Nanobody variants against a Bacteroidota host attachment protein

The starting design is a nanobody (VHH) modelled against a host attachment protein from Bacteroidota.

Target sequence, possibly a single domain: MKTTKKLGIWMDHSMAHLMEFTSKHFEIETIESKLNNQEKNTNSAKSENSNFSKEKKQLFDYYKKIGEAIKNYKRVILFGPTDAKIELFNFLSEDTRFLKIKFEIKDTDKMTENQQHSFVKEYFSRA

Starting nanobody: DVQLVESGGGLVQPGGSLRLSCAASGFTFNDYNMGWFRQAPGKEREFIGSIVRGTDNTFYAVSEKGRFTISRDNSKNTLYLQMNSLRPEDTAVYYCAAMRWRGDIITEYWGQGTLVTVSS

Folding the sequences together gives this model.
Amino acid sequence: MKTTKKLGIWMDHSMAHLMEFTSKHFEIETIESKLNNQEKNTNSAKSENSNFSKEKKQLFDYYKKIGEAIKNYKRVILFGPTDAKIELFNFLSEDTRFLKIKFEIKDTDKMTENQQHSFVKEYFSRA
Amino acid sequence: DVQLVESGGGLVQPGGSLRLSCAASGFTFNDYNMGWFRQAPGKEREFIGSIVRGTDNTFYAVSEKGRFTISRDNSKNTLYLQMNSLRPEDTAVYYCAAMRWRGDIITEYWGQGTLVTVSS
């Protein structure tokens, strides 16, 4: 079986849905951040000092988990409503293991699971 | 004192081109991933693309479809965005940003923006 490993990730600062595209169906993994009750706009938001430090450590752990789950994929589409996907890309760019992965990004609104699945199917069906 | 200052915005006709500049000071320019974002009135901020620190490797949002090119000049601490084939929907405030992770610490800097208007 000689197919390019392809993955869609819908994400925000709270969770990431990893959807592996195959010829038959999606295989789905969910990775959650511990920031479920403190989602944050990253472009100019202020936060309390103690919450800020805890938030950054939780984001580090969250992005690290995503990285370990995706390291063997060749193409990854990152999509979702927040800057989390950009932060993830920047995080992974520090590690040479991820330089061979072709990343693409699409800003989207919040999506239902069915909308996420449709997006990934349509995106990779064009290739 | 960290500053990112965008310039080069203005009025341009549909189909035209503009080059935006982002002058950076107050930090080690080549230690940060640098990127461009935009925000049209009433819309969420949108990622355009970025360049990876210490390299010439660039990464673009799908929606840009090869119309925009990011580059930088480390000797001038300046990031550029070349925009071609401009459309009215490209009208927005364009922002430069710098981001760096060191371990579990993230640092972000943002510019104040430069307005691009695409209109006849």
């Amino acid at each position: 079986m000689k197919t390019t490993k392809k993955l869609g990730i819908w994400m925000d600062h709270s969770m990431a849905h990893l959807m592996e595209f195959t010829s038959k169906h999606f295989e789905i993994e969910t990775i959650e951040s511990k920031l479920n009750n403190q989602e944050k706009n990253t472009n100019s938001a202020k936060s309390e000092n103690s919450n800020f430090s805890k938030e950054k450590k939780q984001l580090f752990d969250y992005y690290k988990k995503i990285g370990e789950a995706i390291k063997n994929y060749k193409r990854v589409i990152l999509f979702g409503p927040t800057d989390a996907k950009i932060e993830l890309f920047n995080f992974l760019s520090e590690d040479t293991r991820f330089l061979k992965i072709k990343f693409e990004i699409k800003d989207t609104d919040k999506m239902t699971e069915n909308q996420q699945h449709s997006f990934v199917k349509e995106y990779f069906s064009r290739a | 004192d960290v500053q990112l200052v965008e310039s080069g915005g203005g009025l341009v006709q549909p189909g035209g081109s503009l080059r935006l500049s982002c002058a950076a000071s107050g930090f080690t320019f080549n230690d940060y991933n640098m990127g461009w974002f935009r925000q049209a009135p009433g819309k969420e901020r949108e990622f355009i693309g970025s360049i990876v620190r210490g390299t010439d490797n660039t990464f673009y949002a799908v929606s840009e479809k090869g119309r925009f090119t990011i580059s930088r000049d480390n000797s001038k601490n300046t990031l550029y965005l070349q925009m071609n084939s401009l459309r009215p929907e490209d009208t927005a405030v364009y922002y430069c940003a710098a981001m760096r992770w060191r371990g579990d610490i993230i640092t972000e800097y943002w510019g104040q923006g430069t307005l691009v208007t695409v209109s006849s």

Numbering runs sequentially along each chain and follows no antibody scheme. All structures and outcomes here come from computational prediction, not from an assay.

In the binder's CDR3, W101 lies among target helix residues F60, Y63, N90 and F91 and hydrogen-bonds to the backbone of target E87. CDR1 residue N33 hydrogen-bonds to target N90 and S93. In CDR2, R53 forms a salt bridge with target E94, while F59 rests against target F89 and the strand from F103 to I105. Framework residues F37 and F47 meet target I86, and binder R45 pairs with target D83. This design begins as the current lead.

What happens with M to L at position 99 and W to F at position 101? The variant is predicted to be severely damaging. In the current lead, M99 touches target N90, and W101 reaches target F60, Y63, N90 and F91. Phenylalanine is smaller than tryptophan and lacks its ring NH, which may matter, but the variant cannot be placed reliably enough to tell.

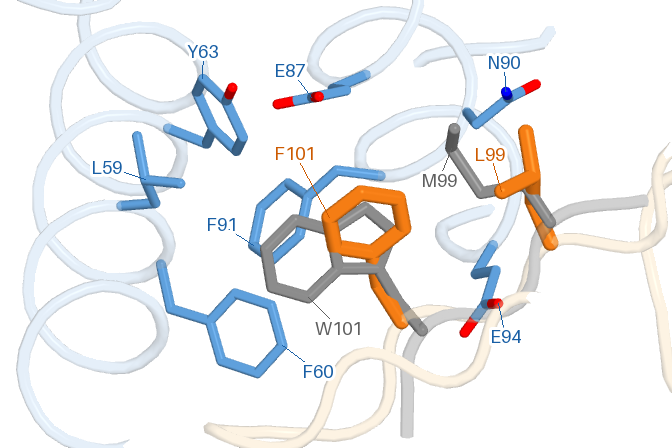
Binder edits W to F at position 101 and M to L at position 99 appear near target F60, Y63, N90 and F91, with old side chains gray, new ones orange and target residues blue. Throughout, dashed lines are the polar contacts of just the one model drawn; the description keeps to bonds found in a majority of the models.

How does the design fare with N to D at position 33 and F to M at position 59? These edits are expected to reduce affinity. Aspartate puts a charge where a neutral amide bonds to target N90 and S93, and methionine removes the ring beside target F89 and F103. No dependable binding arrangement emerges, so either could be responsible.

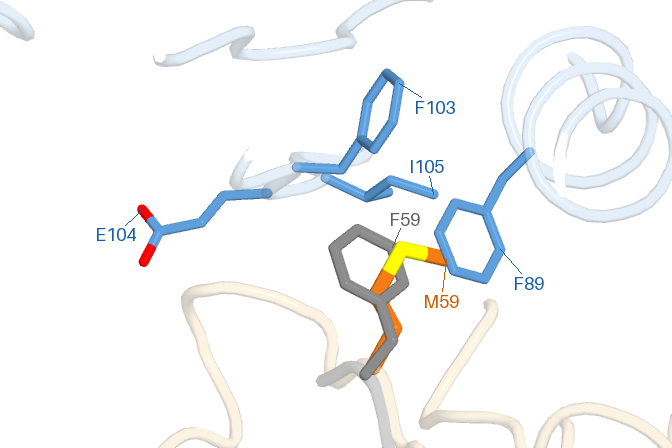
The binder's F to M edit at position 59 is shown with target F89, F103, E104 and I105.

What follows from S to R at position 50 with E to G at position 108? A large loss of affinity is expected. Binder S50 only grazes target F89, and arginine may be too bulky there. Glycine removes a negative charge near target E87 but could also loosen CDR3. Both ideas are inferences, since the variant's placement is uncertain.

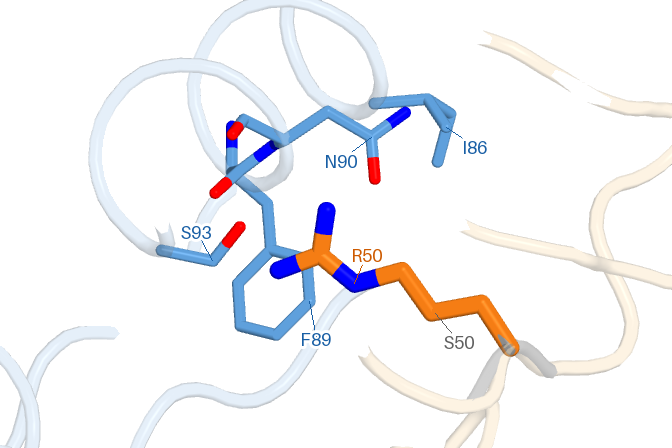
With the variant overlaid on the earlier pose, S to R at binder position 50 appears near target I86, F89, N90 and S93.

What if S to R at position 50 comes with D to P at position 104? This pair is predicted to be highly damaging, and it yields no trustworthy pose. Binder D104 lies against target F60, and proline would restrict the loop's backbone there. The arginine shared with the previous variant is a suspect, though it is not tested alone.

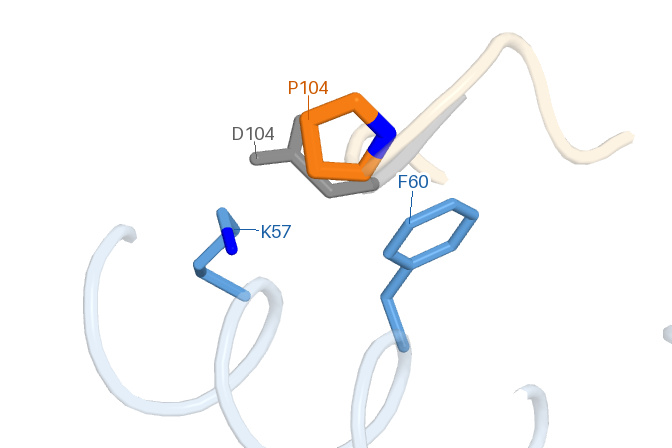
D to P at binder position 104 is drawn beside target K57 and F60.

How do W to L at position 101 and D to I at position 104 compare with the current lead? They are predicted to be damaging. Both original residues touch target F60. The replacements are hydrophobic, but leucine offers neither tryptophan's broad face nor its hydrogen-bond donor. The modelled complex is too uncertain to reveal new contacts.

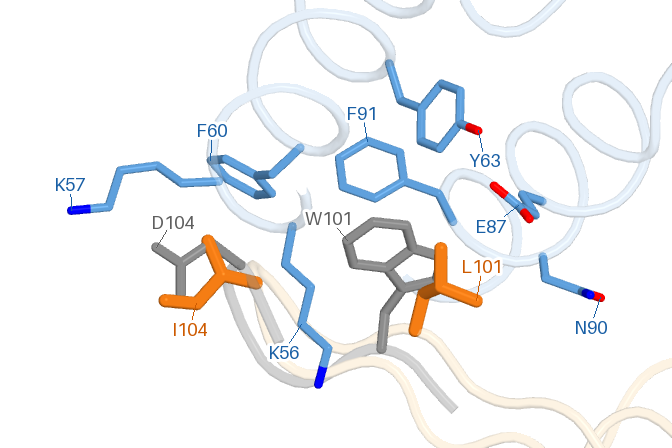
Target F60, Y63, N90 and F91 accompany binder edits W to L at position 101 and D to I at position 104.

What is the effect of D to Y at position 104 and I to Y at position 106? Together they are expected to enhance affinity greatly, and the variant becomes the current lead. Binder Y104 keeps the contact with target F60 and adds target K57. Position 106 trades its contact with target K56 for target E87 and N90, hydrogen-bonding to the latter. Tyrosine's ring and hydroxyl plausibly suit this mixed aromatic and polar surface, although the credit belongs to the pair.

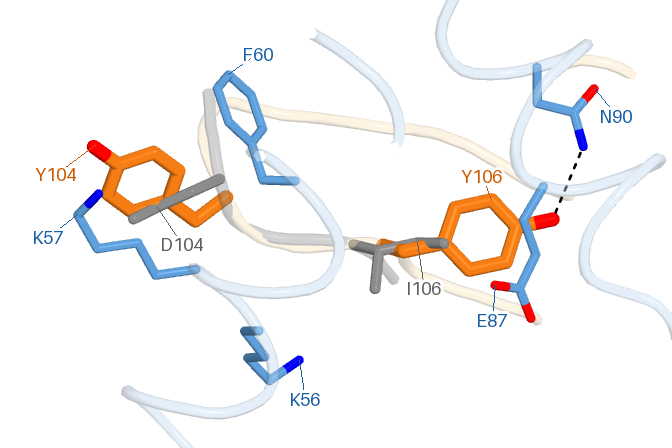
Binder edits D to Y at position 104 and I to Y at position 106 are shown with target K56, K57, F60, E87 and N90.

What comes of F to M at position 59 and Y to K at position 106? The edits are predicted to be tolerated, with little net change, and the current lead stays. Binder M59 still meets target F89, F103 and I105 but lets go of target E104. Binder K106 gives up the hydrogen bond to target N90 and forms a salt bridge with target E87, while binder W101 loses its bond to that residue's backbone. The new charge pair may offset these losses.

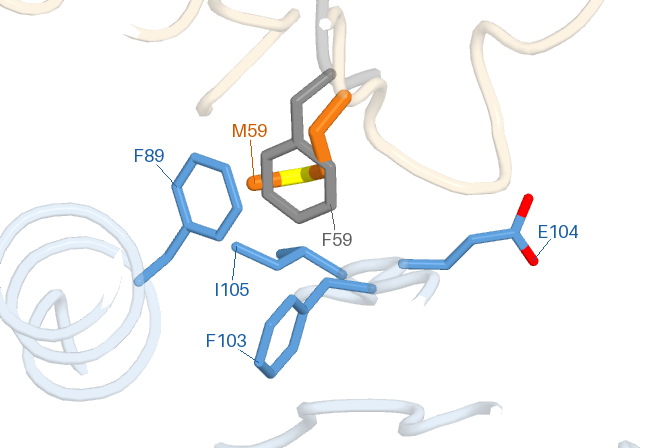
Target F89, F103, E104 and I105 are drawn around F to M at binder position 59.

How does the current lead respond to N to H at position 33 and W to N at position 101? Affinity is expected to fall sharply, and no reliable pose results. Histidine may not reproduce the hydrogen bonds to target N90 and S93, and a small, polar asparagine seems ill suited to covering target F60, Y63 and F91.

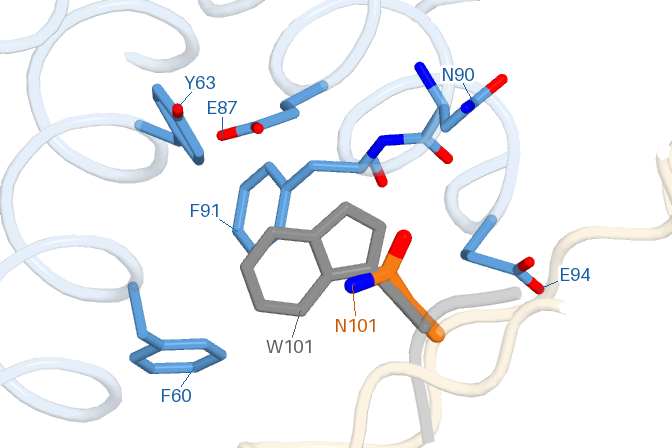
W to N at binder position 101 appears among target F60, Y63, E87, N90 and F91.

What about W to V at position 101 with Y to F at position 106? This variant is predicted to be damaging. Binder V101 retains target F60, N90 and F91 but loses target Y63 and the bond to target E87. Without its hydroxyl, binder F106 leaves target E87 and N90 and merely brushes target F60. Elsewhere, binder K65 gains contact with target E104 and binder V52 loses target S93. The thinner CDR3 contacts are a plausible cause.

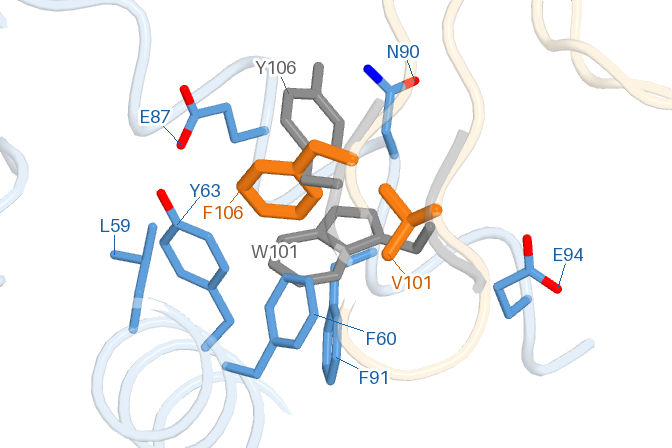
Binder edits W to V at position 101 and Y to F at position 106 are shown near target F60, Y63, E87, N90 and F91.

What do V to A at position 52 and Y to R at position 104 bring? They are predicted to be strongly advantageous, and both are carried into the current lead. Binder V52 presses on target F89 and S93, whereas alanine just reaches the serine. Binder R104 still lies against target K57 and F60, despite sharing the lysine's charge, and adds a backbone-to-backbone hydrogen bond with target K56. Framework R45 also gains hydrogen bonds to target loop residues K46, S47 and N49. This suggests a wider adjustment of the interface, which cannot be assigned to either edit alone.

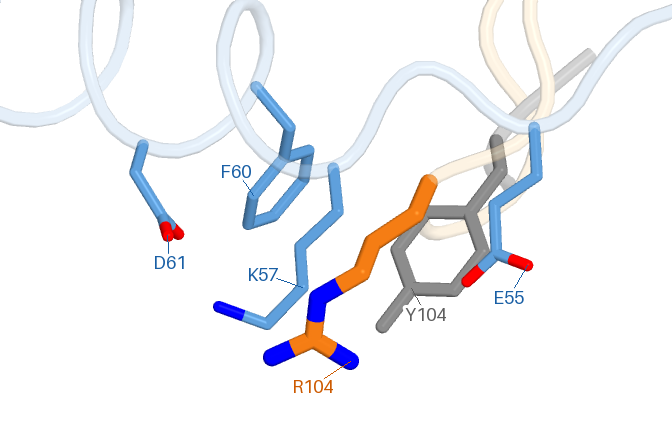
Y to R at binder position 104 is drawn with target E55, K57, F60 and D61.

What happens with R to Q at position 104 and T to Q at position 107? These edits are expected to reduce affinity substantially. Binder Q104 stays against target K57 and F60 but lacks the backbone bond to target K56. Binder T107 hydrogen-bonds to target S53, while the longer glutamine finds no stable partner. The binder shifts, its E46 approaches the like-charged target D107, and its R45 loses the bonds to the target loop.

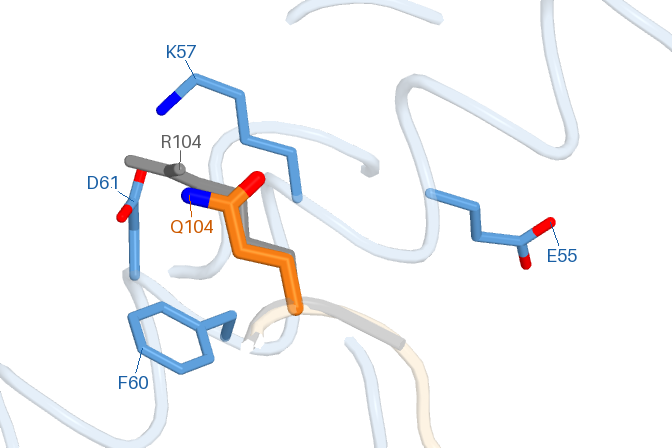
Target E55, K57, F60 and D61 are shown around R to Q at binder position 104.

How do N to T at position 57 and Y to F at position 109 fare? The combination is predicted to be very damaging. Binder position 57 only skims target L99 with either side chain. Binder Y109 rests on target N51, but phenylalanine keeps no lasting contact, and binder R45 again loses its loop bonds. The hydroxyl may help organize this region, though the local changes hardly explain so large an effect.

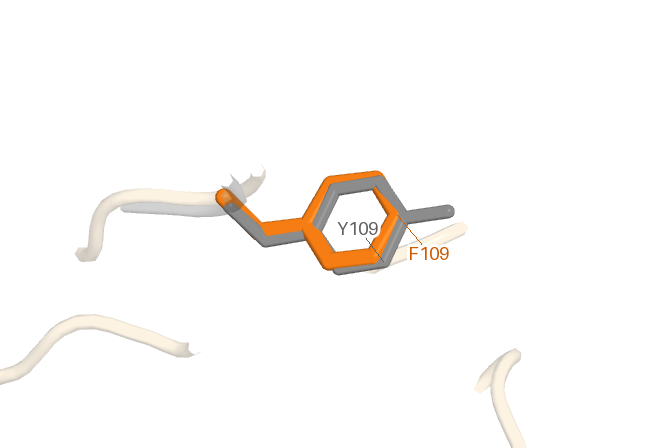
Y to F at binder position 109 is shown with the old binder overlaid on the new pose and no target residue close enough to draw.

What results from T to L at position 107 and Y to H at position 109? A steep drop in affinity is expected. The original contacts with target S53 and N51 disappear without steady replacements, as do the loop bonds of binder R45. Leucine cannot supply threonine's side-chain hydrogen bond, which may account for part of the loss.

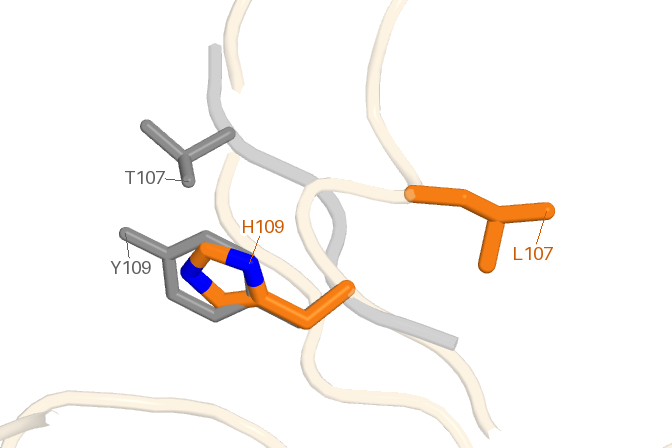
Binder edits T to L at position 107 and Y to H at position 109 appear with the old binder superposed on the new pose and no target residue near enough to draw.

What if R to Y at position 104 is paired with Y to L at position 106? The variant is predicted to be markedly damaging. Binder Y104 touches target K57 and F60 without the backbone bond to target K56. In the current lead, Y106 contacts target F52, K56 and E87 and hydrogen-bonds to target K54 and N90, but leucine keeps only the E87 contact. Binder R45 loses its loop bonds, and extra packing by binder N33, R53 and M99 apparently cannot compensate.

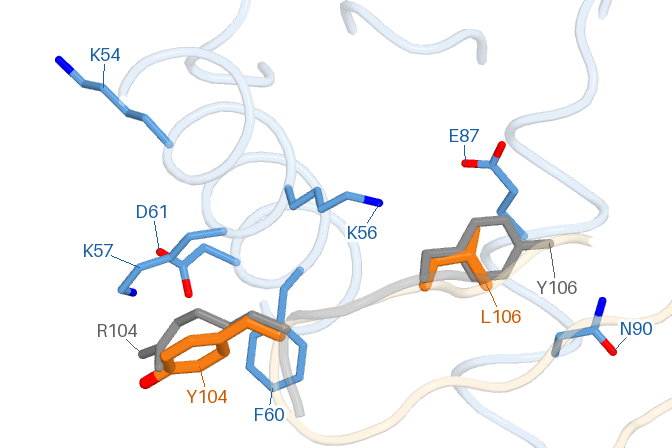
Binder edits R to Y at position 104 and Y to L at position 106 are drawn with target K54, K56, K57, F60, E87 and N90.

How does W to F at position 101 work alongside E to V at position 108? The pair is expected to reduce affinity severely. Binder F101 keeps target Y63, E87 and F91 within reach but loses target K56, L59, F60 and N90, along with tryptophan's hydrogen bond. Valine removes the like charge near target E87, yet the packing and backbone bond between binder E108 and target F52 vanish, as do the loop bonds of binder R45. Any electrostatic relief seems to be outweighed.

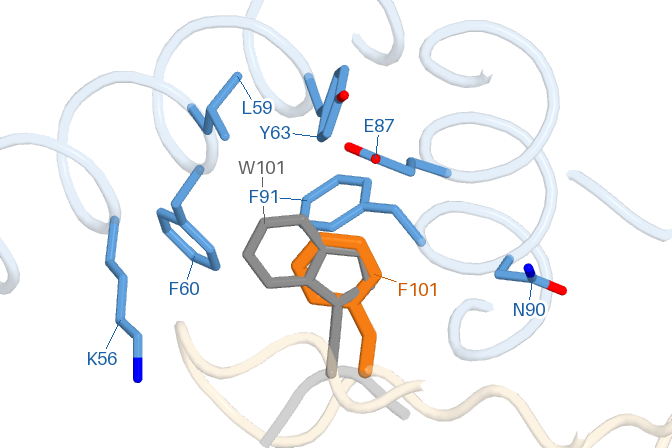
W to F at binder position 101 appears with target K56, L59, F60, Y63, E87, N90 and F91.

What is the effect of G to M at position 103 and T to M at position 107? These edits are predicted to be highly damaging. Binder G103 lightly touches target F60, and methionine there makes no consistent contact. Binder M107 only grazes target S53, without threonine's hydrogen bond. Binder R104 gains a salt bridge with target D61, but binder E46 nears the like-charged target D107 and binder R45 releases the loop, which together may cost more.

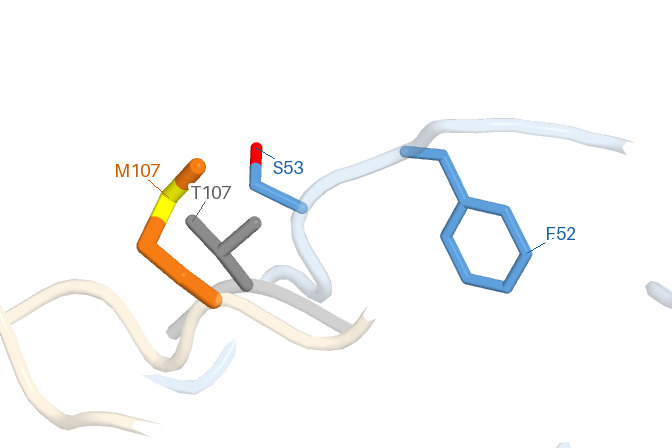
T to M at binder position 107 is shown beside target F52 and S53.

The best design overall carries V to A at position 52, D to R at position 104 and I to Y at position 106. Its interface is modelled with confidence, and its predicted binding is far better than the starting design's.

Final nanobody: DVQLVESGGGLVQPGGSLRLSCAASGFTFNDYNMGWFRQAPGKEREFIGSIARGTDNTFYAVSEKGRFTISRDNSKNTLYLQMNSLRPEDTAVYYCAAMRWRGRIYTEYWGQGTLVTVSS

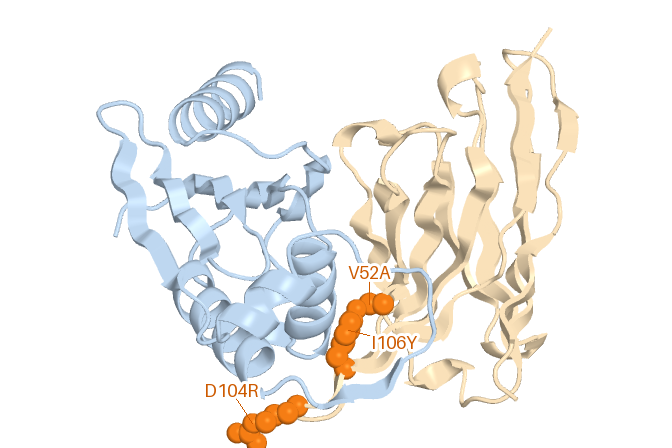
The whole final complex shows the target in pale blue, the binder in pale orange and the side chains that differ from the start as orange spheres.

Against this target, the predictions favor tryptophan at binder position 101, where it spans an aromatic patch and donates a hydrogen bond. Every variant replacing it fares worse, though each carries a second edit. They also favor a CDR3 that runs along target N51 to K57, with R104, Y106 and E108 making backbone hydrogen bonds, a small hydroxyl-bearing T107 at target S53, and Y109 at target N51. Arginine at binder position 104 is favored in company with a small alanine at position 52.

Around this core, the preferred models keep the binder's polar N33 at target N90 and S93, its aromatic F37 and F47 at target I86, and its positive R45, R53 and K65 opposite target D83, E94 and E104, respectively. Binder position 59 suits a hydrophobic side chain, with methionine tolerated when paired with lysine at position 106. The predictions argue against shrinking binder position 101, placing arginine at position 50, lengthening position 107, or making edits that separate binder R45 from the target loop at K46 to N49.